# Substitutions in a minibinder against bacterial guanine deaminase

The binder covered a patch of bacterial guanine deaminase made of largely hydrophobic strand residues, an acidic loop, the amino terminus and parts of the neighbouring helices.

Target sequence: MNFMDEAISESAKNLETGHGGPFGTVVVKDGVIVGRGHNEVLKNNDPTCHGEIQAIRDACRNLGTYDLSGCELYTSAEPCPMCLSAIIWANIKTVYYGNSAKDAAAIGFRDDFIYDFIKRGCADEDTLALRQMGREEAIKIFEQYKEKNMTIY

Starting binder, a 64-residue minibinder: SPLDETPAERAEVYRQLRVVKGRLKRLRRELEAAKGAGDDARARRTRRELQAAFREQFRLEDML

Computed backbone of the complex, before any changes:
């Protein structure tokens, strides 16, 4: 089984449907594809519906867990910072990608400004203004969560 | 359209999805049992069946 070819096949679906950019992904556990997805940003009017996010959601539904430890992810293009974070949150330790971030940028899908924002300490207000408020009330919920010994994940 | 969207045709796809999802649940339990027993031949056979069942689920989902 060539799992990268399966991810590429997912990406190619959008050439016919127009549901989103040409990005596709599969999640593999024990040599079995347990989840798949392609970009549906335009179909769903949802900027988070990248192929990686869709495949992670699909694998979690199919396996009945949020924890994809032991899975590998194969994706047609290098993950953007959002998808990279989602992969890390899923406990996936290995990602194989096809096209580079430069290849995606060459057709108009760039993410370098997101990396730059993070590298510079998330302080560039021209990109995103991060402002704290309401901490005195918000922290009470964290304190109650801790006091109740609720799940940490 | 991959499927003429009659109610009967959609209902049949949903019935087949329910069947394959039940089979997936049984195959996942069988794979864990084979791994726990150290039965490599049964584990390999079960992985092939599991992959085929997931492919069928994906095919059925694409028809909707």
């Amino acid at each position: 089984m060539n799992f990268m070819d399966e991810a590429i096949s997912e990406s190619a679906k959008n050439l016919e449907t127009g549901h989103g950019g040409p990005f596709g992904t599969v999640v593999v556990k024990d040599g079995v594809i347990v989840g798949r997805g392609h970009n549906e940003v335009l179909k769903n009017n949802d900027p988070t519906c990248h192929g990686e996010i869709q495949a992670i959601r699909d694998a979690c539904r199919n396996l009945g867990t949020y924890d994809l430890s032991g899975c590998e992810l194969y994706t047609s293009a290098e993950p953007c910072p959002m998808c990279l974070s989602a992969i890390i949150w899923a406990n996936i330790k290995t990602v194989y990608y096809g096209n580079s971030a430069k290849d995606a940028a060459a057709i108009g899908f760039r993410d370098d400004f997101i990396y730059d924002f993070i590298k510079r300490g998330c302080a560039d207000e021209d990109t995103l203004a991060l402002r704290q408020m309401g901490r005195e009330e918000a922290i009470k919920i964290f304190e109650q969560y801790k006091e109740k010994n609720m799940t940490i994940y | 359209s991959p499927l003429d969207e009659t109610p009967a045709e959609r209902a049949e796809v949903y019935r087949q999805l329910r069947v394959v999802k039940g089979r997936l649940k049984r195959l996942r339990r069988e794979l864990e049992a084979a791994k726990g027993a150290g039965d490599d031949a049964r584990a390999r056979r079960t992985r092939r069946e599991l992959q085929a069942a997931f492919r069928e689920q994906f095919r059925l989902e694409d028809m909707l």

The binder's second helix lay along target Val32 to Arg36, while its first helix reached target Asp30, Asn62 and Leu63. All structures and binding effects described here were predicted by a model, and none was measured. Each mutant was made from, and compared with, the incumbent, meaning the best design up to that point.

## 1. Binder position 58

Changing phenylalanine 58 to tyrosine was predicted to destabilize the complex. Phe58 had rested against target Ile33, Gly35 and Arg36, with a backbone hydrogen bond to Arg36. The mutant could not be placed reliably; the added hydroxyl may have been hard to accommodate against the strand.

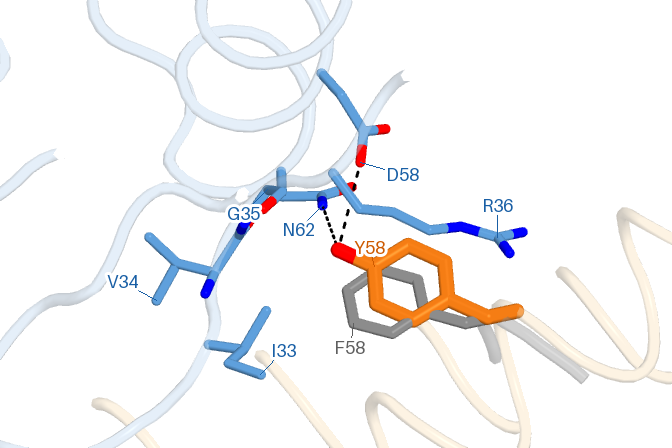
Phenylalanine 58 (gray) to tyrosine (orange), with target residues in blue, including Ile33, Gly35 and Arg36. In every panel, a dashed line is a polar contact in that particular model; the text goes by what most predictions agree on, which may be fewer bonds.

## 2. Binder positions 4 and 55

With aspartate 4 to alanine and arginine 55 to phenylalanine, the modelled interaction became much stronger, and both substitutions were kept. Loop position 4 made no lasting target contact in either form. Arg55 had touched target Met1, whereas Phe55 reached both Met1 and Ile33, and binder Gln51 also gained contact with Ile33. The ring plausibly suited this nonpolar patch, although the mutant did not separate the two substitutions.

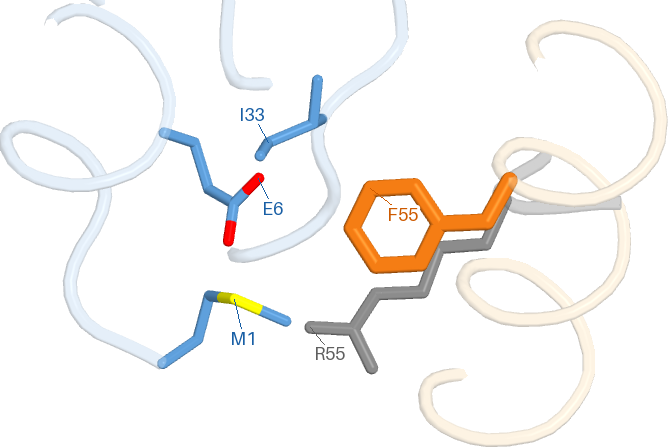
Arginine 55 to phenylalanine, with target Met1, Glu6 and Ile33.

## 3. Binder positions 28 and 55

Arginine 28 to tryptophan with phenylalanine 55 to aspartate was inferior by the score. Trp28 traded hydrogen bonds to the target backbone for packing against target Lys29 and Val34, and still touched Leu63. Asp55 gave up target Met1 and Ile33 for a salt bridge to Arg36. Binder Leu31 gained contact with target Asp30, but the bridges from binder Glu61 to target Arg36 and binder Asp62 to target Lys13 disappeared. Asp55 may have competed for Arg36.

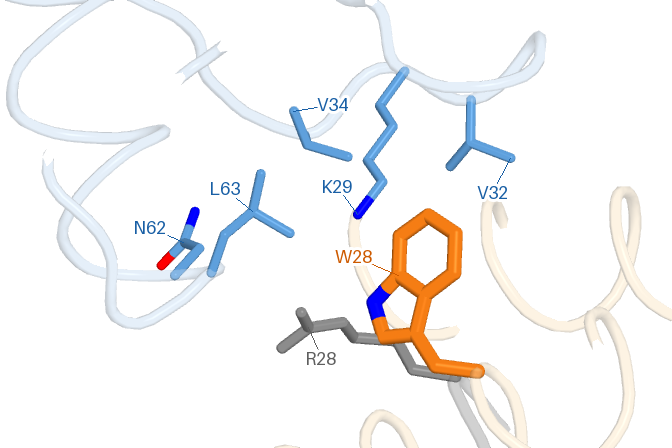
Arginine 28 to tryptophan, with target Lys29, Val34 and Leu63.

## 4. Binder position 47

The arginine 47 to isoleucine mutant was expected to be a much weaker binder. In the incumbent, Arg47 hydrogen-bonded to the backbone of target Asp30 and lay against Val32. No dependable binding mode emerged for the mutant, perhaps because isoleucine is shorter and its side chain cannot donate that bond.

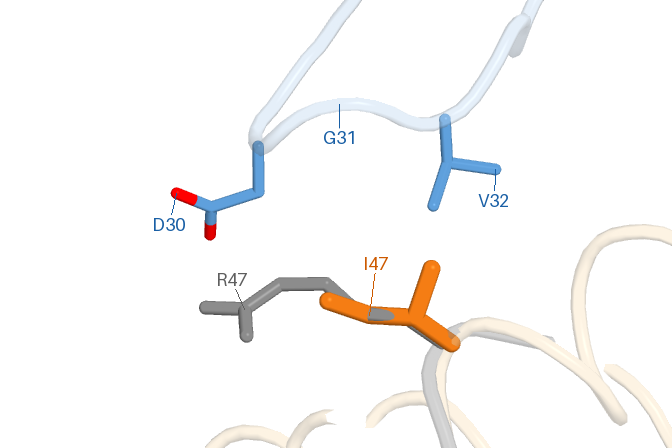
Arginine 47 to isoleucine, overlaid on the incumbent's pose, with target Asp30, Gly31 and Val32.

## 5. Binder positions 24 and 32

Combining leucine 24 to isoleucine with glutamate 32 to arginine weakened the modelled interaction. Neither residue at position 24 engaged the target. Glu32 had sat near the like charge of target Asp30, and Arg32 removed that pairing without finding a partner. The contacts did not explain the decline.

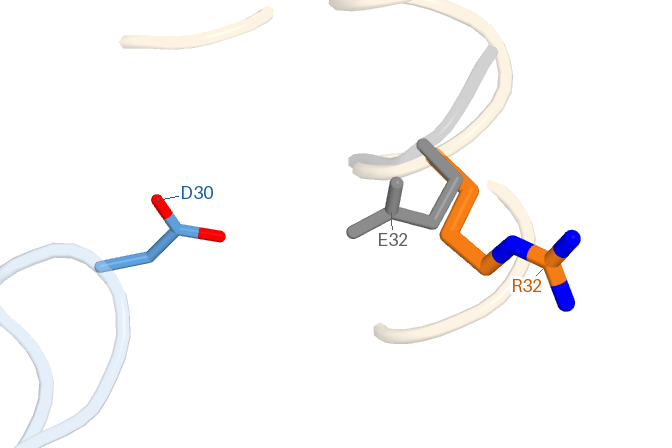
Glutamate 32 to arginine, with target Asp30.

## 6. Binder positions 28 and 35

Arginine 28 to glutamate plus lysine 35 to histidine was predicted to destabilize the complex greatly. Arg28 had hydrogen-bonded to the backbone of target Asn62 and Leu63, and Lys35 had formed a salt bridge with target Asp30. The mutant's placement was uncertain. Glutamate cannot donate those bonds and histidine is mostly neutral, so either could have contributed.

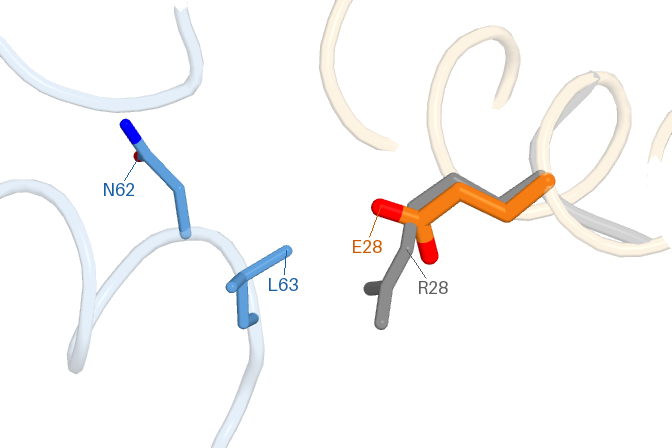
Arginine 28 to glutamate, overlaid on the incumbent's pose, with target Asn62 and Leu63.

## 7. Binder position 58

Phenylalanine 58 to isoleucine was far inferior by the score. Without the ring that had covered target Ile33, Gly35 and Arg36, the complex could not be modelled with confidence. Together with the tyrosine result, this suggested that the flat surface over the glycine favored a flat, wholly nonpolar side chain.

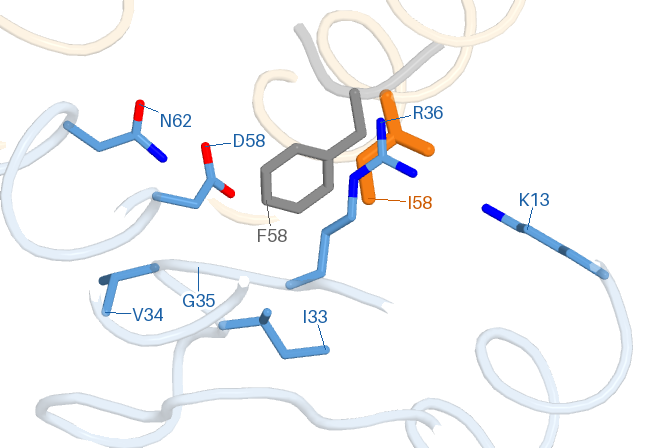
Phenylalanine 58 to isoleucine, with target residues including Ile33, Gly35 and Arg36.

## 8. Binder positions 51 and 55

A much weaker binder was expected from glutamine 51 to valine with phenylalanine 55 to tryptophan. Gln51 had touched target Met1, Val32 and Ile33 and hydrogen-bonded to the Ile33 backbone, with binder Phe55 packed alongside. The mutant found no convincing arrangement on the target. Valine's lack of an amide, tryptophan's bulk, or both may have been responsible.

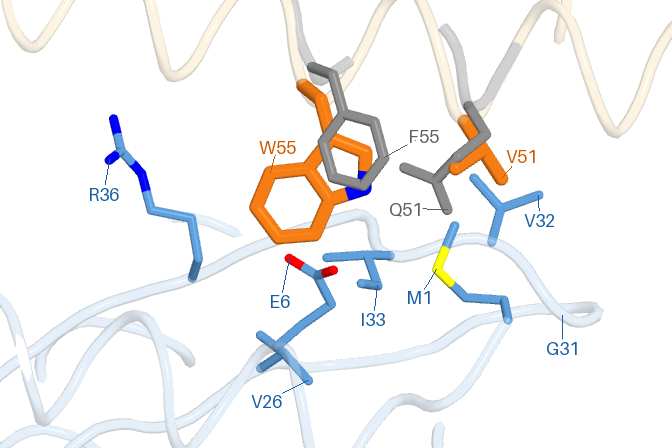
Glutamine 51 to valine and phenylalanine 55 to tryptophan, overlaid on the incumbent's pose, with target Met1, Val32 and Ile33.

## 9. Binder position 28

On its own, arginine 28 to tryptophan was predicted to stabilize the complex, and this mutant became the incumbent. The hydrogen bonds to the backbone of target Asn62 and Leu63 were lost, but the indole spread across Lys29, Val34 and Leu63. Binder Arg47 also gained packing and a salt bridge with target Asp30. Broader nonpolar contact apparently outweighed the lost bonds, and the result pointed to Asp55 as the liability in mutant 3.

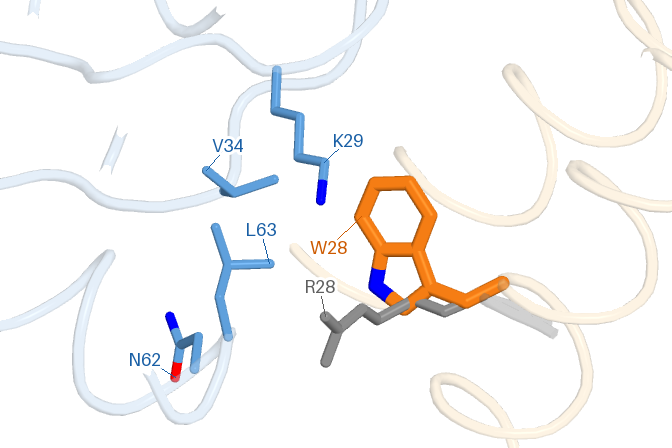
Arginine 28 to tryptophan, with target Lys29, Val34, Asn62 and Leu63.

## 10. Binder position 51

Changing glutamine 51 to arginine made the modelled interaction much weaker. Arg51 bonded to the backbone of target Gly31 instead of Ile33 and retained packing only with Val32. Binder Arg47 lost its bond to target Asp30 and its contact with Val32, and binder Phe55 parted from target Met1. The longer side chain seemed to unsettle its neighbours.

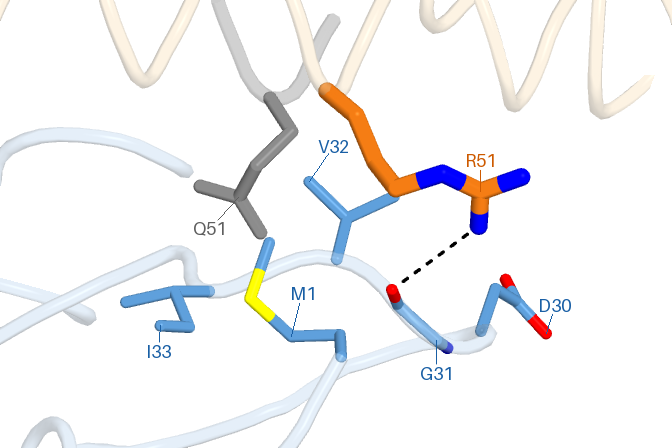
Glutamine 51 to arginine, with target Met1 and Asp30 through Ile33.

## 11. Binder position 24

Leucine 24 to isoleucine alone was superior by the score and was carried forward. Neither side chain made persistent contact with the target, and the only other change was that binder Arg47 stopped packing against target Asp30. The contacts offered no explanation, although the result cast suspicion on Arg32 in mutant 5.

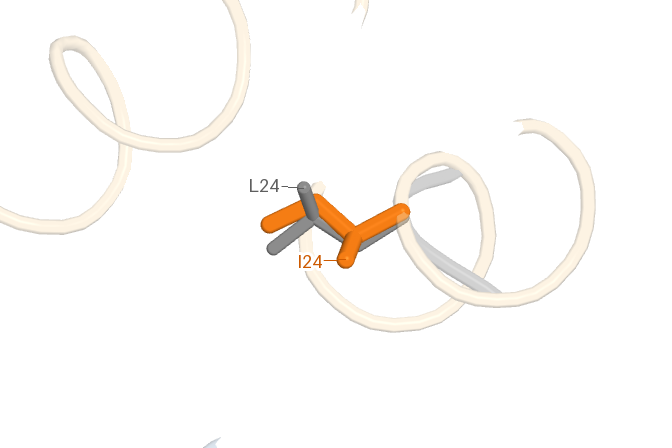
Leucine 24 to isoleucine, with no target residue near enough to be drawn.

## 12. Binder positions 47 and 50

Arginine 47 to leucine with leucine 50 to isoleucine was predicted to destabilize the complex severely. Leu47 still met target Val32 but lacked the bond to the Asp30 backbone, while Ile50 only grazed Val32, against which Leu50 had packed. Binder Trp28 lost target Lys29, and binder Glu32 no longer lay near Asp30. The result echoed mutant 4, but the cost could not be assigned to either substitution.

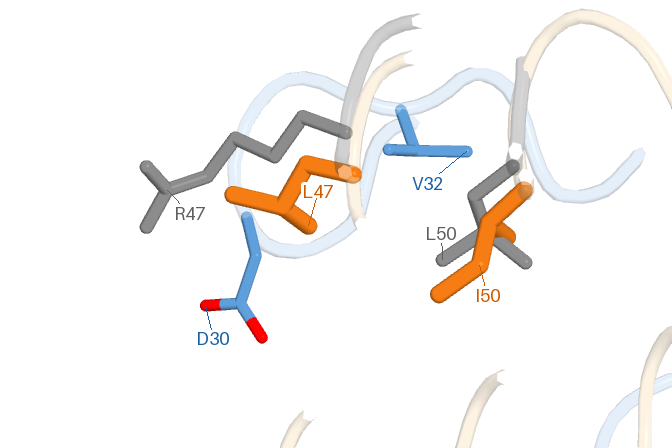
Arginine 47 to leucine and leucine 50 to isoleucine, with target Asp30 and Val32.

## 13. Binder positions 35 and 57

The mutant carrying lysine 35 to arginine and glutamine 57 to methionine was expected to be a weaker binder. Arg35 preserved the salt bridge to target Asp30, whereas Met57 replaced a hydrogen bond to target Asn62 with simple packing. The lost bond was a plausible cause, though it was not tested separately.

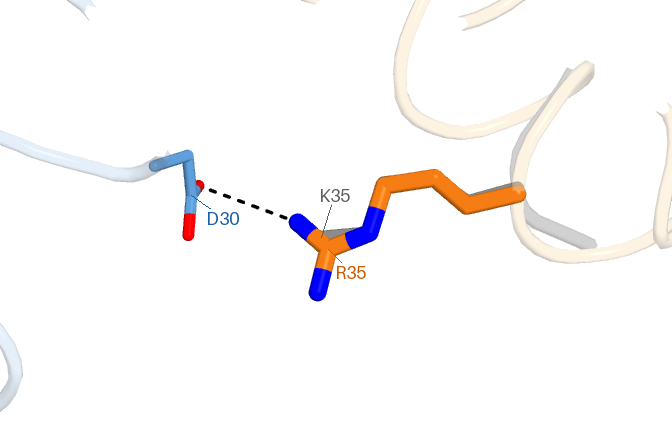
Lysine 35 to arginine, with target Asp30.

## 14. Binder positions 32 and 61

Glutamate 32 to arginine together with glutamate 61 to glutamine proved inferior by the score. The substitutions removed like-charge pairings with target Asp30 and Asp58, respectively. Gln61 hydrogen-bonded to target Arg36 and Asn62, and binder Phe58 gained target Val34. However, the salt bridges from Glu61 to Arg36 and from binder Asp62 to target Lys13 were lost, which may have outweighed those gains.

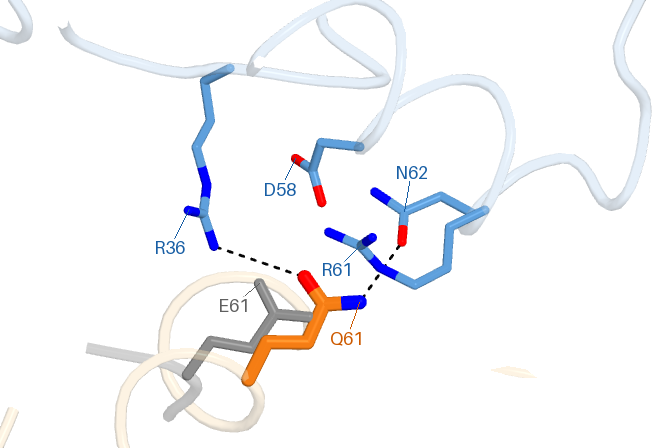
Glutamate 61 to glutamine, with target Arg36, Asp58, Arg61 and Asn62.

## 15. Binder position 55

Reverting phenylalanine 55 to arginine weakened the modelled interaction. Arg55 kept contact with target Met1 and formed a salt bridge with Glu6, but no longer covered Ile33. This single substitution supported the view that nonpolar packing was worth more here than an ion pair.

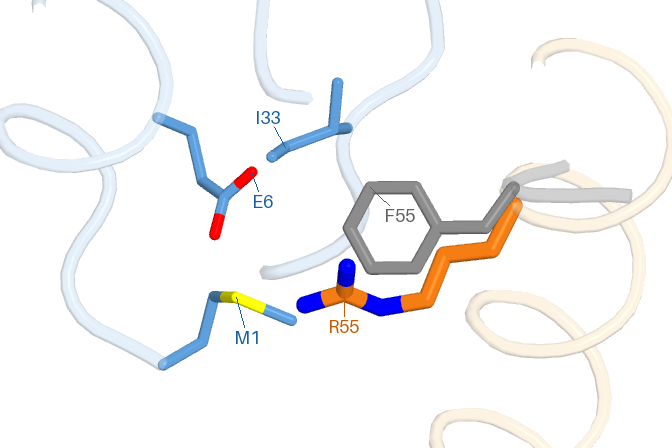
Phenylalanine 55 to arginine, with target Met1, Glu6 and Ile33.

## 16. Binder position 28

Tryptophan 28 to aspartate was predicted to destabilize the complex. The contacts with target Lys29, Val34 and Leu63 vanished, and nothing stable replaced them. Aspartate was probably too short and polar for this surface.

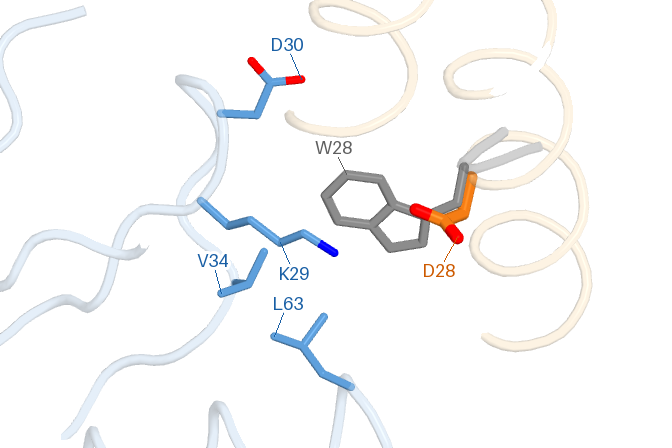
Tryptophan 28 to aspartate, with target Lys29, Asp30, Val34 and Leu63.

## The best design and the target's preferences

Mutant 11 was the best design and was expected to be a much stronger binder than the start. It carried aspartate 4 to alanine, leucine 24 to isoleucine, arginine 28 to tryptophan and arginine 55 to phenylalanine, and its interface was predicted with confidence.

Final sequence: SPLAETPAERAEVYRQLRVVKGRIKRLWRELEAAKGAGDDARARRTRRELQAAFFEQFRLEDML

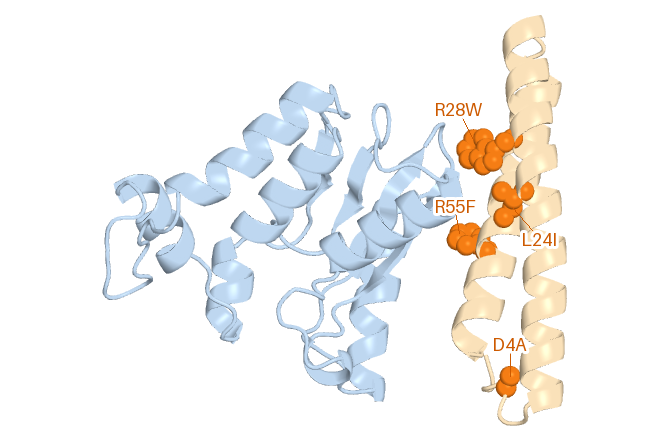
The final complex, with the target in pale blue, the binder in pale orange and the side chains that differ from the start as orange spheres.

The predictions favored aromatic binder residues over the target's nonpolar surface: Trp28 on Val34 and Leu63, Phe55 on Met1 and Ile33, and Phe58 over Gly35. Binder Leu50 and Phe54 covered target Val32, although Phe54 was never varied. Away from the interface, isoleucine was preferred to leucine at binder position 24, for no evident reason.

Among polar binder residues, the predictions favored Arg47 and Gln51, which hydrogen-bonded to the target backbone at Asp30 and Ile33. The best design also kept binder Lys35, Gln57 and Glu61 opposite target Asp30, Asn62 and Arg36, though these were changed only in double mutants.

The predictions disfavored aliphatic replacements at binder position 47, arginine at 51, acids at 28, charged residues at 55, and tyrosine or isoleucine at 58. Neither mutant that placed arginine at binder position 32, near target Asp30, improved predicted binding.